Engineer: The target is a DUF1249 domain-containing protein from a Gammaproteobacteria bacterium: MDLYEANYINMRLLLPALDQLQGDCVSRVNGCLDLHIRVIEKSPYTSTLNLTYVFTDGNRGQYEPDLYVRVYHDARQAEVVSGLLHGQRHVKRCSRSLEGSWKLNRFLYKWLRYCLRRGHKVHATTH

The starting nanobody, numbered sequentially rather than by an antibody scheme: EVQLVESGGGVVQPGGSLRLSCVASRISISDYNMAWYRQTPGNQRDWLATIVVDGITFYADSVKGRFTVSRDNAKNTVYLQMNSLRPEDTALYYCRDRGYGYWGQGTLVTVSS

The two are predicted to dock like this:
């Protein structure tokens, strides 16, 4: 199973009702950072989502990681199309290169596996 | 501290255009995802657009095709070009860095005949 197919499967496990999701969603697990998901764009064959943790400190909120993930429903693949990784404020702009794309997508895989292991899931609900 | 200053708001007729500017200090906007939001009284701030560090842009459905986010790294400035404005676009408009999470003070846009 390739990385992009694995990311698709993990996205569907995290978001089983992805087809019905709209707007902003939050997955909350005791003892874990809240996982924030925003539906950016939907078309007949693709969905684009923002996935992030939000660290709130008073009137501030930092978004780390802050990833934009495109899900290709017909191809059963998902990829990070853009974003910024946690802890690397000056991340090289590698998202447009093959090497940078692999780094971001490997991070997404590990991050989704962590979230799923900790029990994150967004159930279908209306906003 | 990091400071974001929005400008370019004003009163405009329906169908008109405005360009908002967000000048940042003590932060390099080229290193962070930058976003625009708007807020009406009594409501939460609504996300409108994001420009990512690599230059890719994303838009909320309500503004897609009418608004364009861009940036000028040399001027440390983010722009929001707003075309085909509607009365429902009347709001206080904010820019935000998504790294440190600072908000600007906002600039008011009023669309009315």
């Amino acid at each position: 199973m390739d990385l992009y197919e694995a990311n698709y499967i993990n996205m569907r496990l995290l978001l089983p009702a992805l087809d019905q999701l709209q707007g902003d969603c939050v997955s909350r697990v005791n003892g874990c950072l809240d996982l924030h998901i925003r539906v950016i764009e939907k078309s007949p064959y693709t969905s684009t989502l923002n996935l992030t943790y939000v660290f709130t400190d008073g009137n501030r909120g930092q978004y780390e990681p802050d990833l934009y993930v495109r899900v290709y429903h017909d191809a059963r693949q998902a990829e990070v199309v853009s974003g910024l990784l946690h802890g690397q404020r000056h991340v090289k702009r590698c998202s447009r290169s093959l090497e940078g794309s692999w780094k971001l997508n490997r991070f997404l895989y590990k991050w989704l596996r962590y979230c799923l292991r900790r029990g994150h899931k967004v159930h279908a609900t209306t906003h | 501290e990091v400071q974001l200053v929005e400008s370019g708001g004003g009163v405009v007729q329906p169908g008109g255009s405005l360009r908002l500017s967000c000048v940042a200090s003590r932060i390099s906007i080229s290193d962070y995802n930058m976003a625009w939001y708007r807020q009406t009284p009594g409501n939460q701030r609504d996300w409108l657009a994001t420009i990512v560090v690599d230059g890719i842009t994303f838009y909320a459905d309500s503004v897609k095709g009418r608004f364009t986010v861009s940036r000028d790294n040399a001027k440390n400035t983010v722009y929001l070009q707003m075309n085909s404005l509607r009365p429902e676009d009347t709001a206080l408009y904010y820019c935000r860095d998504r790294g440190y999470g600072y908000w600007g003070q906002g600039t008011l846009v009023t669309v009315s005949s």

Analyst: The structures and outcomes here all come from computation, not from an assay.

Engineer: Would serine 30 to threonine make the binder better?

Analyst: Probably not; it looks unchanged. This CDR1 position loses its backbone hydrogen bond to target Arg93, and binder Asp31 and Lys64 lose salt bridges to target Arg93 and Glu41. These contacts appear dispensable.

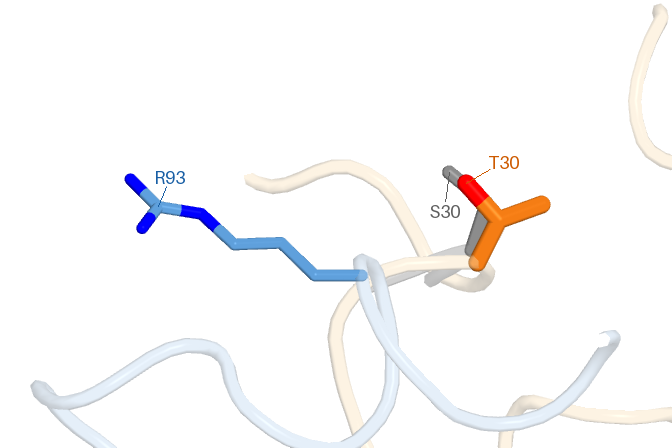
Serine 30 to threonine beside target Arg93, with the old side chain gray, the new one orange and target residues blue. These views use one predicted model apiece and draw its polar contacts as dashes; some don't hold up in repeat predictions, and the text doesn't count them.

Engineer: What would you anticipate from aspartate 54 to arginine?

Analyst: A predicted decline. In CDR2, Asp54 hydrogen-bonds to target Ser82 and rests against target Arg96. The variant has no reliable pose, but an acid plausibly suits that positive neighborhood better.

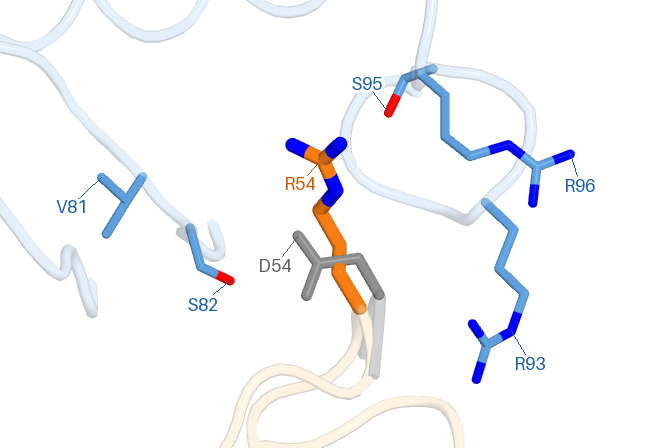
Aspartate 54 to arginine, with target Ser82, Arg93 and Arg96.

Engineer: Give me a call on arginine 96 to tyrosine: keep, cut, or indifferent?

Analyst: Keep; predicted binding improves, making this the reference. The CDR3 arginine packs against target Tyr63 and hydrogen-bonds to it. Tyrosine keeps the packing and bonds instead to the backbone of target Gly61, so a ring tipped with a hydroxyl seems to fit well.

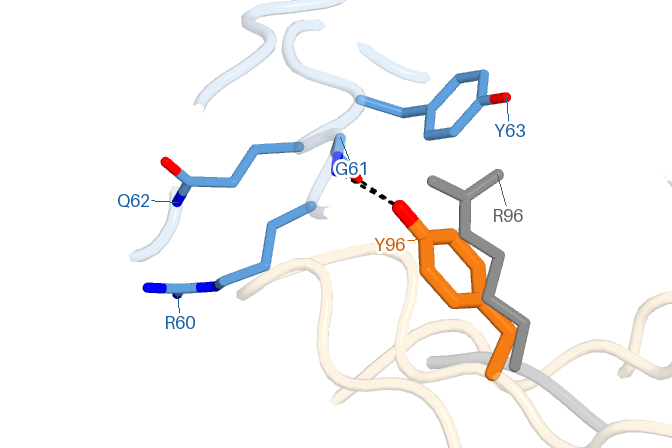
Arginine 96 to tyrosine, with target Gly61 and Tyr63.

Engineer: Is valine 52 to tyrosine something I'd regret ordering?

Analyst: Probably; modelled binding gets far worse. Val52 in CDR2 nestles against target Tyr68, Ser82 and Gly83. No dependable pose emerges with tyrosine, whose ring may be too large for that space.

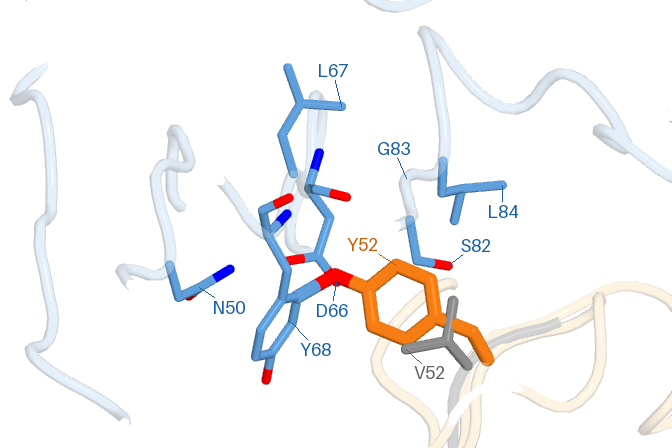
Valine 52 to tyrosine, with target Tyr68, Ser82 and Gly83.

Engineer: Would you keep the aspartate 54 to asparagine variant or drop it?

Analyst: Drop it; predicted binding suffers. Asparagine could in principle still bond to target Ser82, yet its pose is uncertain. Since both replacements remove the negative charge, I suspect that charge matters.

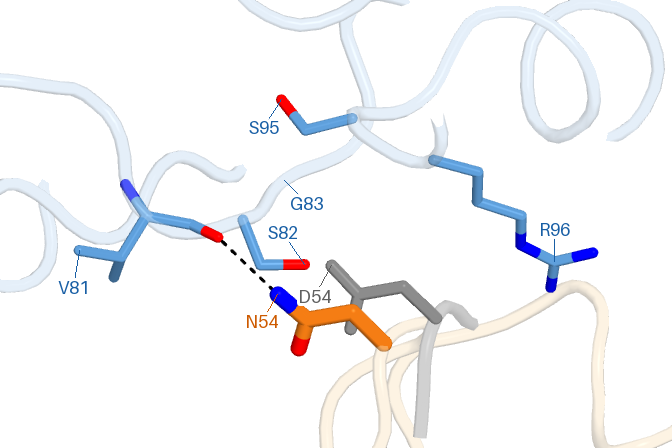
Aspartate 54 to asparagine, with target Ser82 and Arg96.

Engineer: Is valine 52 to threonine a help, a hindrance, or neither?

Analyst: A predicted help, and it becomes the reference. Threonine has nearly valine's shape and still packs against target Tyr68 and Ser82, while adding a hydrogen bond to Ser82. The site seems to reward polarity without extra bulk.

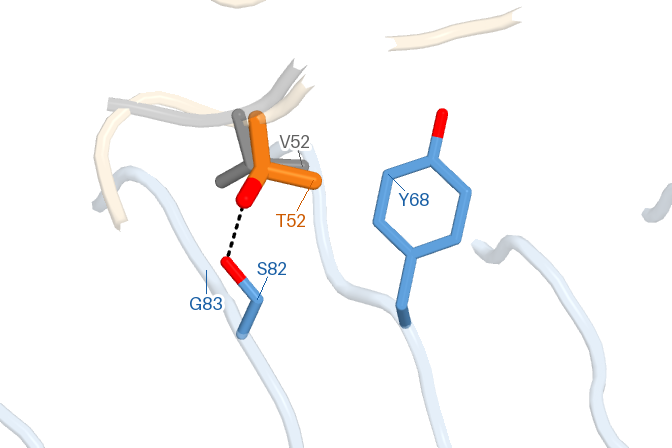
Valine 52 to threonine, with target Tyr68, Ser82 and Gly83.

Engineer: Would valine 53 to tryptophan make the binder better?

Analyst: Probably, yes, so it carries forward. This CDR2 valine packs only against target Leu84. Tryptophan's broad ring also reaches target Arg93 and Cys94 and hydrogen-bonds to the backbone of target Gly83, while binder Asp31 gains a salt bridge to that arginine.

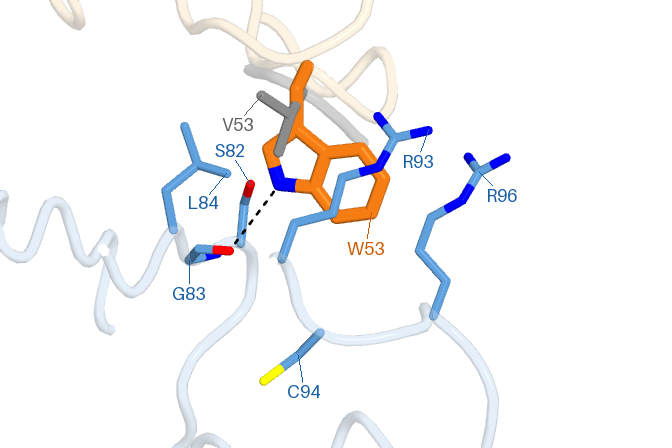
Valine 53 to tryptophan, with target Gly83, Leu84, Arg93 and Cys94.

Engineer: What would you anticipate from combining serine 30 to arginine, tyrosine 32 to glutamine and isoleucine 56 to tryptophan?

Analyst: A predicted improvement; all three enter the reference. In CDR1, Arg30 gives up the backbone bond and only grazes target Arg93, while position 32 remains marginal. In CDR2, Ile56 packs against target Ser82; tryptophan extends that to target Val81 and Arg96 and bonds to the Val81 backbone. That is suggestive, but no substitution can be credited separately.

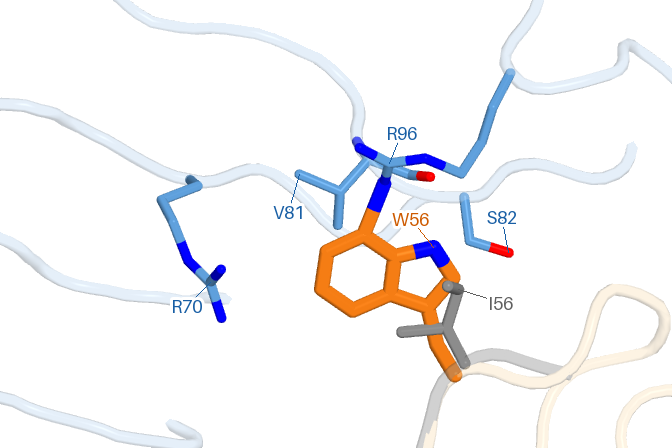
Isoleucine 56 to tryptophan, with target Val81, Ser82 and Arg96.

Engineer: Your call on serine 28 to alanine?

Analyst: Indifferent; predicted binding is flat, so the reference stands. Neither residue makes lasting contact with the target from this part of CDR1.

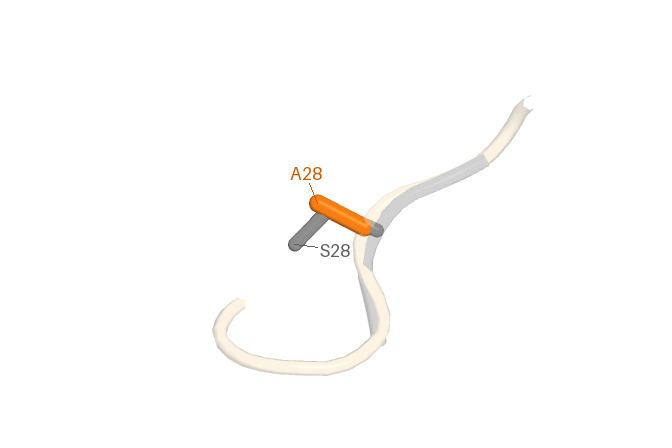
Serine 28 to alanine, with no target residue near enough to draw.

Engineer: Would I regret ordering isoleucine 29 to valine?

Analyst: Not really; computed binding is about the same, and Ile29 stays. This CDR1 position has no persistent target contact with either side chain.

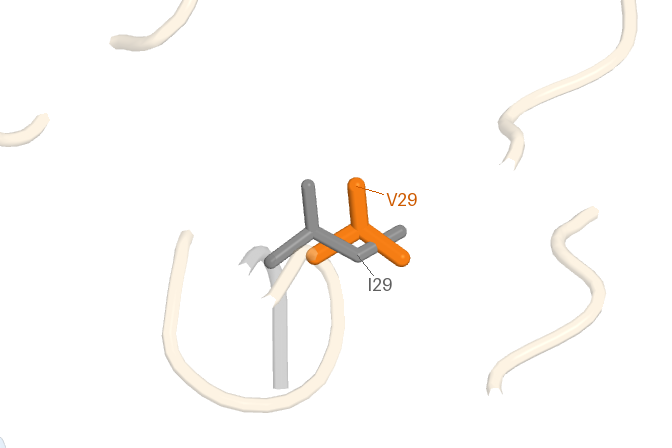
Isoleucine 29 to valine, with no target residue in range.

Engineer: Would you keep or drop arginine 98 to tyrosine?

Analyst: Drop it; predicted binding suffers badly. Arg98 in CDR3 forms a salt bridge with target Asp66, hydrogen-bonds to target Asn50 and Tyr68, and holds target Tyr63 through packing and a backbone bond. The variant finds no trustworthy pose, presumably because tyrosine cannot sustain that charged network.

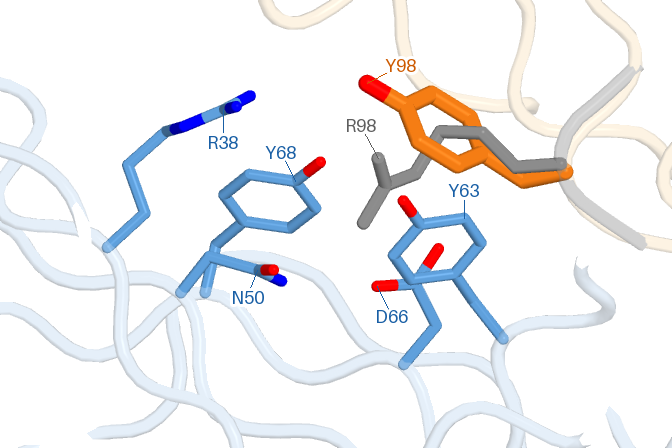
Arginine 98 to tyrosine, laid onto the reference pose, with target Asn50, Tyr63, Asp66 and Tyr68.

Engineer: What's your verdict on phenylalanine 58 to tyrosine?

Analyst: A large hindrance, by prediction. Both rings at this CDR2 position lie against target Ile40, Thr48 and Tyr68, although the binder's framework Trp47 loses its packing on Ile40. The contacts don't explain so large a drop.

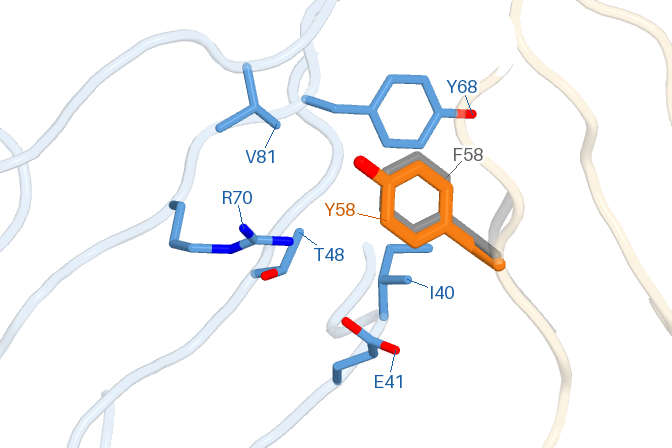
Phenylalanine 58 to tyrosine, with target Ile40, Thr48 and Tyr68.

Engineer: Would tryptophan 56 to isoleucine, tyrosine 96 to arginine and arginine 98 to glutamate together make the binder better?

Analyst: Probably not; it looks far worse. The pose shifts, binder Ile56 only brushes the target, and binder Arg96 has no stable contact. Glu98 pairs with target Arg38, but the network around target Asp66 disappears, as do neighboring CDR3 backbone bonds. The blame can't be divided from this variant.

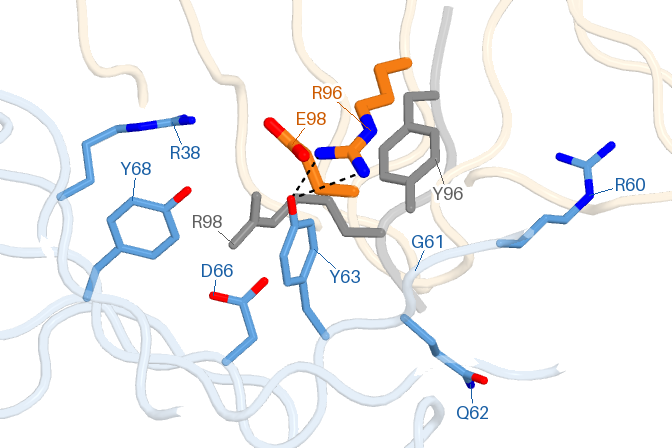
Arginine 98 to glutamate and tyrosine 96 to arginine, with target Arg38, Gly61, Tyr63 and Asp66.

Engineer: What outcome do you expect for glycine 101 to serine?

Analyst: A steep predicted decline. This CDR3 glycine just skims the target, whereas serine packs against target Arg60 and Gly61 and bonds to the Gly61 backbone. However, binder Tyr96 loses its own bond there, and binder Arg98 and Gly99 lose backbone bonds to target Tyr63 and Gln62. A side chain here probably disturbs the loop's alignment.

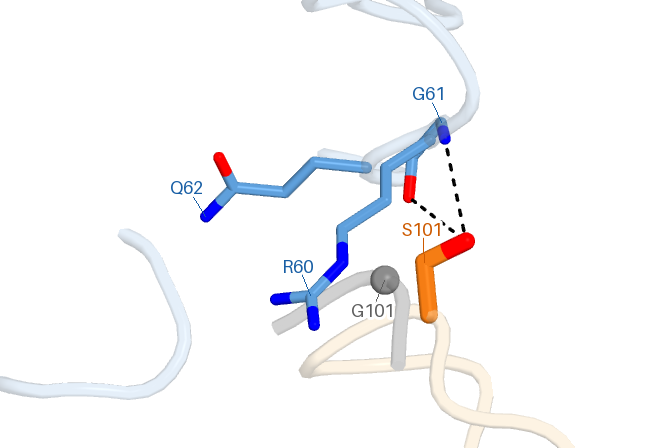
Glycine 101 to serine, with target Arg60, Gly61 and Gln62.

Engineer: Keep, cut, or indifferent on tyrosine 96 to valine?

Analyst: Cut; modelled binding worsens. Valine holds neither target Gly61 nor Tyr63, and binder Gly99 loses its bond to target Gln62. Valine is likely too short to reach where tyrosine and arginine can.

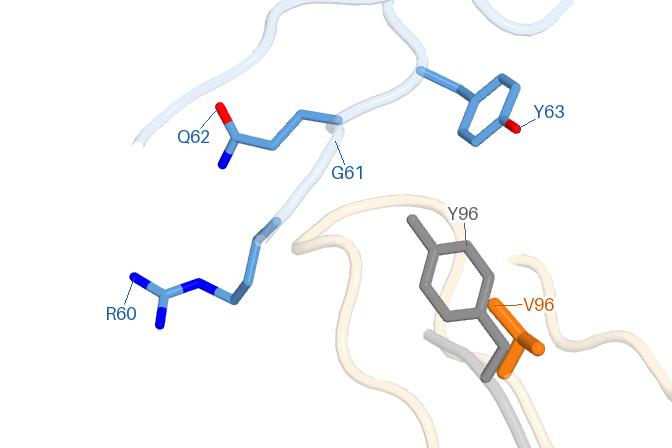
Tyrosine 96 to valine, with target Gly61, Gln62 and Tyr63.

Engineer: Would I regret combining aspartate 31 to proline, tryptophan 53 to proline and aspartate 54 to threonine?

Analyst: Probably; predicted binding gets much worse. Position 31 loses its salt bridge to target Arg93, position 53 its broad packing and bond to target Gly83, and position 54 its bond to target Ser82. Prolines may also distort the loops, so no single cause stands out.

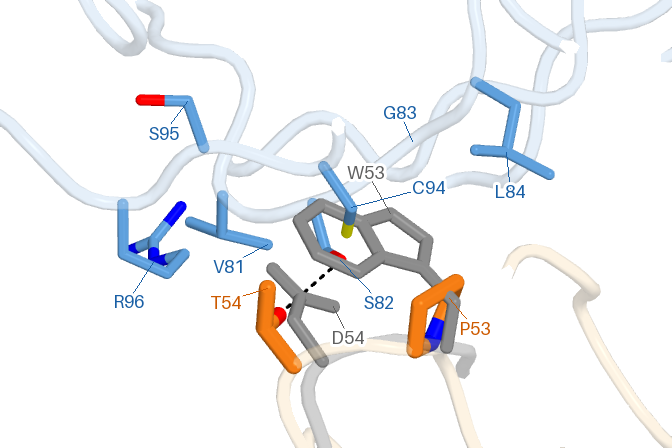
Tryptophan 53 to proline and aspartate 54 to threonine, with target Ser82, Gly83, Leu84 and Cys94.

Engineer: Would you keep or drop tyrosine 100 to tryptophan?

Analyst: Either way; predicted binding hardly shifts, so Tyr100 stays. This CDR3 residue bonds to target Arg60 through its backbone, which works with either ring.

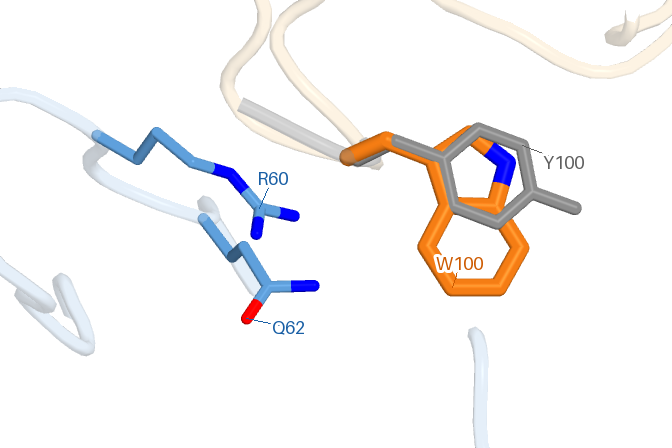
Tyrosine 100 to tryptophan, with target Arg60 and Gln62.

Engineer: Is arginine 98 to glutamate, on its own, a help or a hindrance?

Analyst: A severe predicted hindrance, with no convincing pose. Arginine's salt bridge would give way to an acid facing target Asp66. Together with the tyrosine result, this suggests the positive charge is needed, despite target Arg38 nearby.

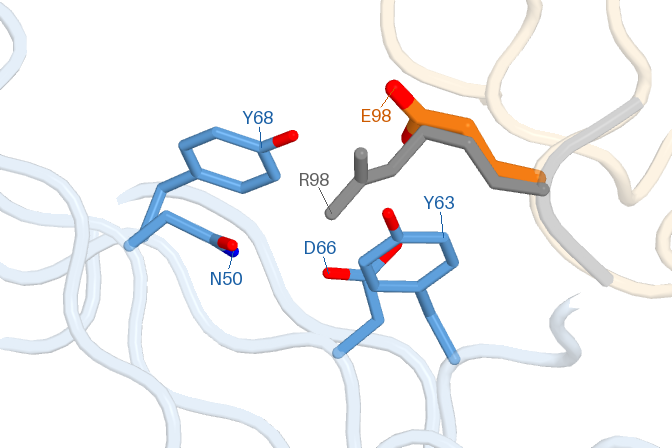
Arginine 98 to glutamate, laid onto the reference pose, with target Asn50, Tyr63, Asp66 and Tyr68.

Engineer: Would asparagine 33 to tyrosine make the binder better?

Analyst: Probably not; it looks far worse. Asn33 in CDR1 bonds to target Asp66 and packs against target Leu84. Tyrosine spreads further, bonding to target Ser82 and nearby backbone, but binder Thr52 loses its Ser82 bond and binder Gly99 its bond to target Gln62. The ring may gain contacts by displacing better ones.

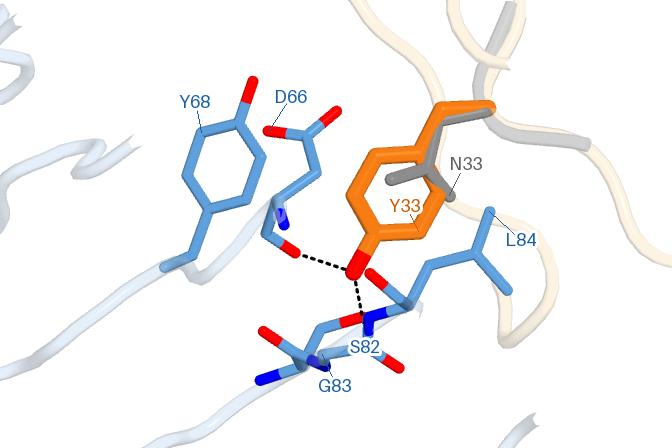
Asparagine 33 to tyrosine, with target Asp66, Tyr68, Ser82, Gly83 and Leu84.

Engineer: Which design is best overall?

Analyst: The reference carrying Arg30, Gln32, Thr52, Trp53, Trp56 and Tyr96. It is predicted to bind far better than the start, with a confidently modelled interface.

Its sequence: EVQLVESGGGVVQPGGSLRLSCVASRISIRDQNMAWYRQTPGNQRDWLATITWDGWTFYADSVKGRFTVSRDNAKNTVYLQMNSLRPEDTALYYCYDRGYGYWGQGTLVTVSS

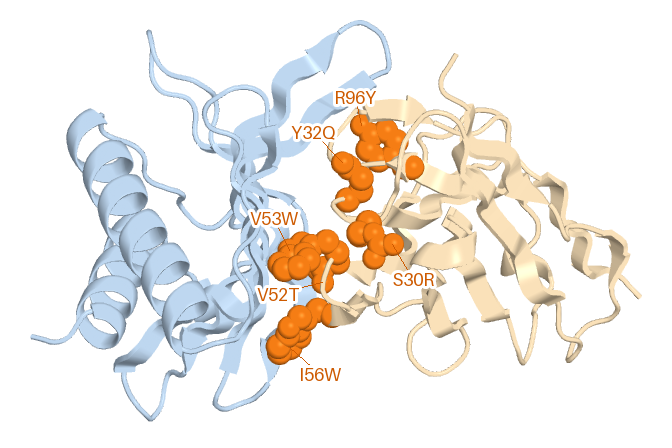
The final complex, target pale blue and binder pale orange, with side chains that differ from the start as orange spheres.

Engineer: What does this target want from a binder?

Analyst: In CDR3, the predictions favor Arg98 facing target Asp66, Tyr96 spanning target Gly61 and Tyr63, and Gly101, which seems to let the loop's backbone pair with the target. In CDR2, they favor a small, polar Thr52 and an acidic Asp54 at target Ser82, a broad Trp53 over target Leu84, and Phe58 against target Ile40 and Tyr68. Trp56 packs well, though its benefit isn't isolated. In CDR1, they favor the compact Asn33, while positions 28 to 30 tolerate conservative substitutions, as does position 100 in CDR3.

They disfavor losing the charge at 54 or 98, bulky rings at 33 or 52, a hydroxyl on the ring at 58, a short side chain at 96 and even a serine at 101. New contacts look least useful when they cost the CDR3 backbone its hold on the target.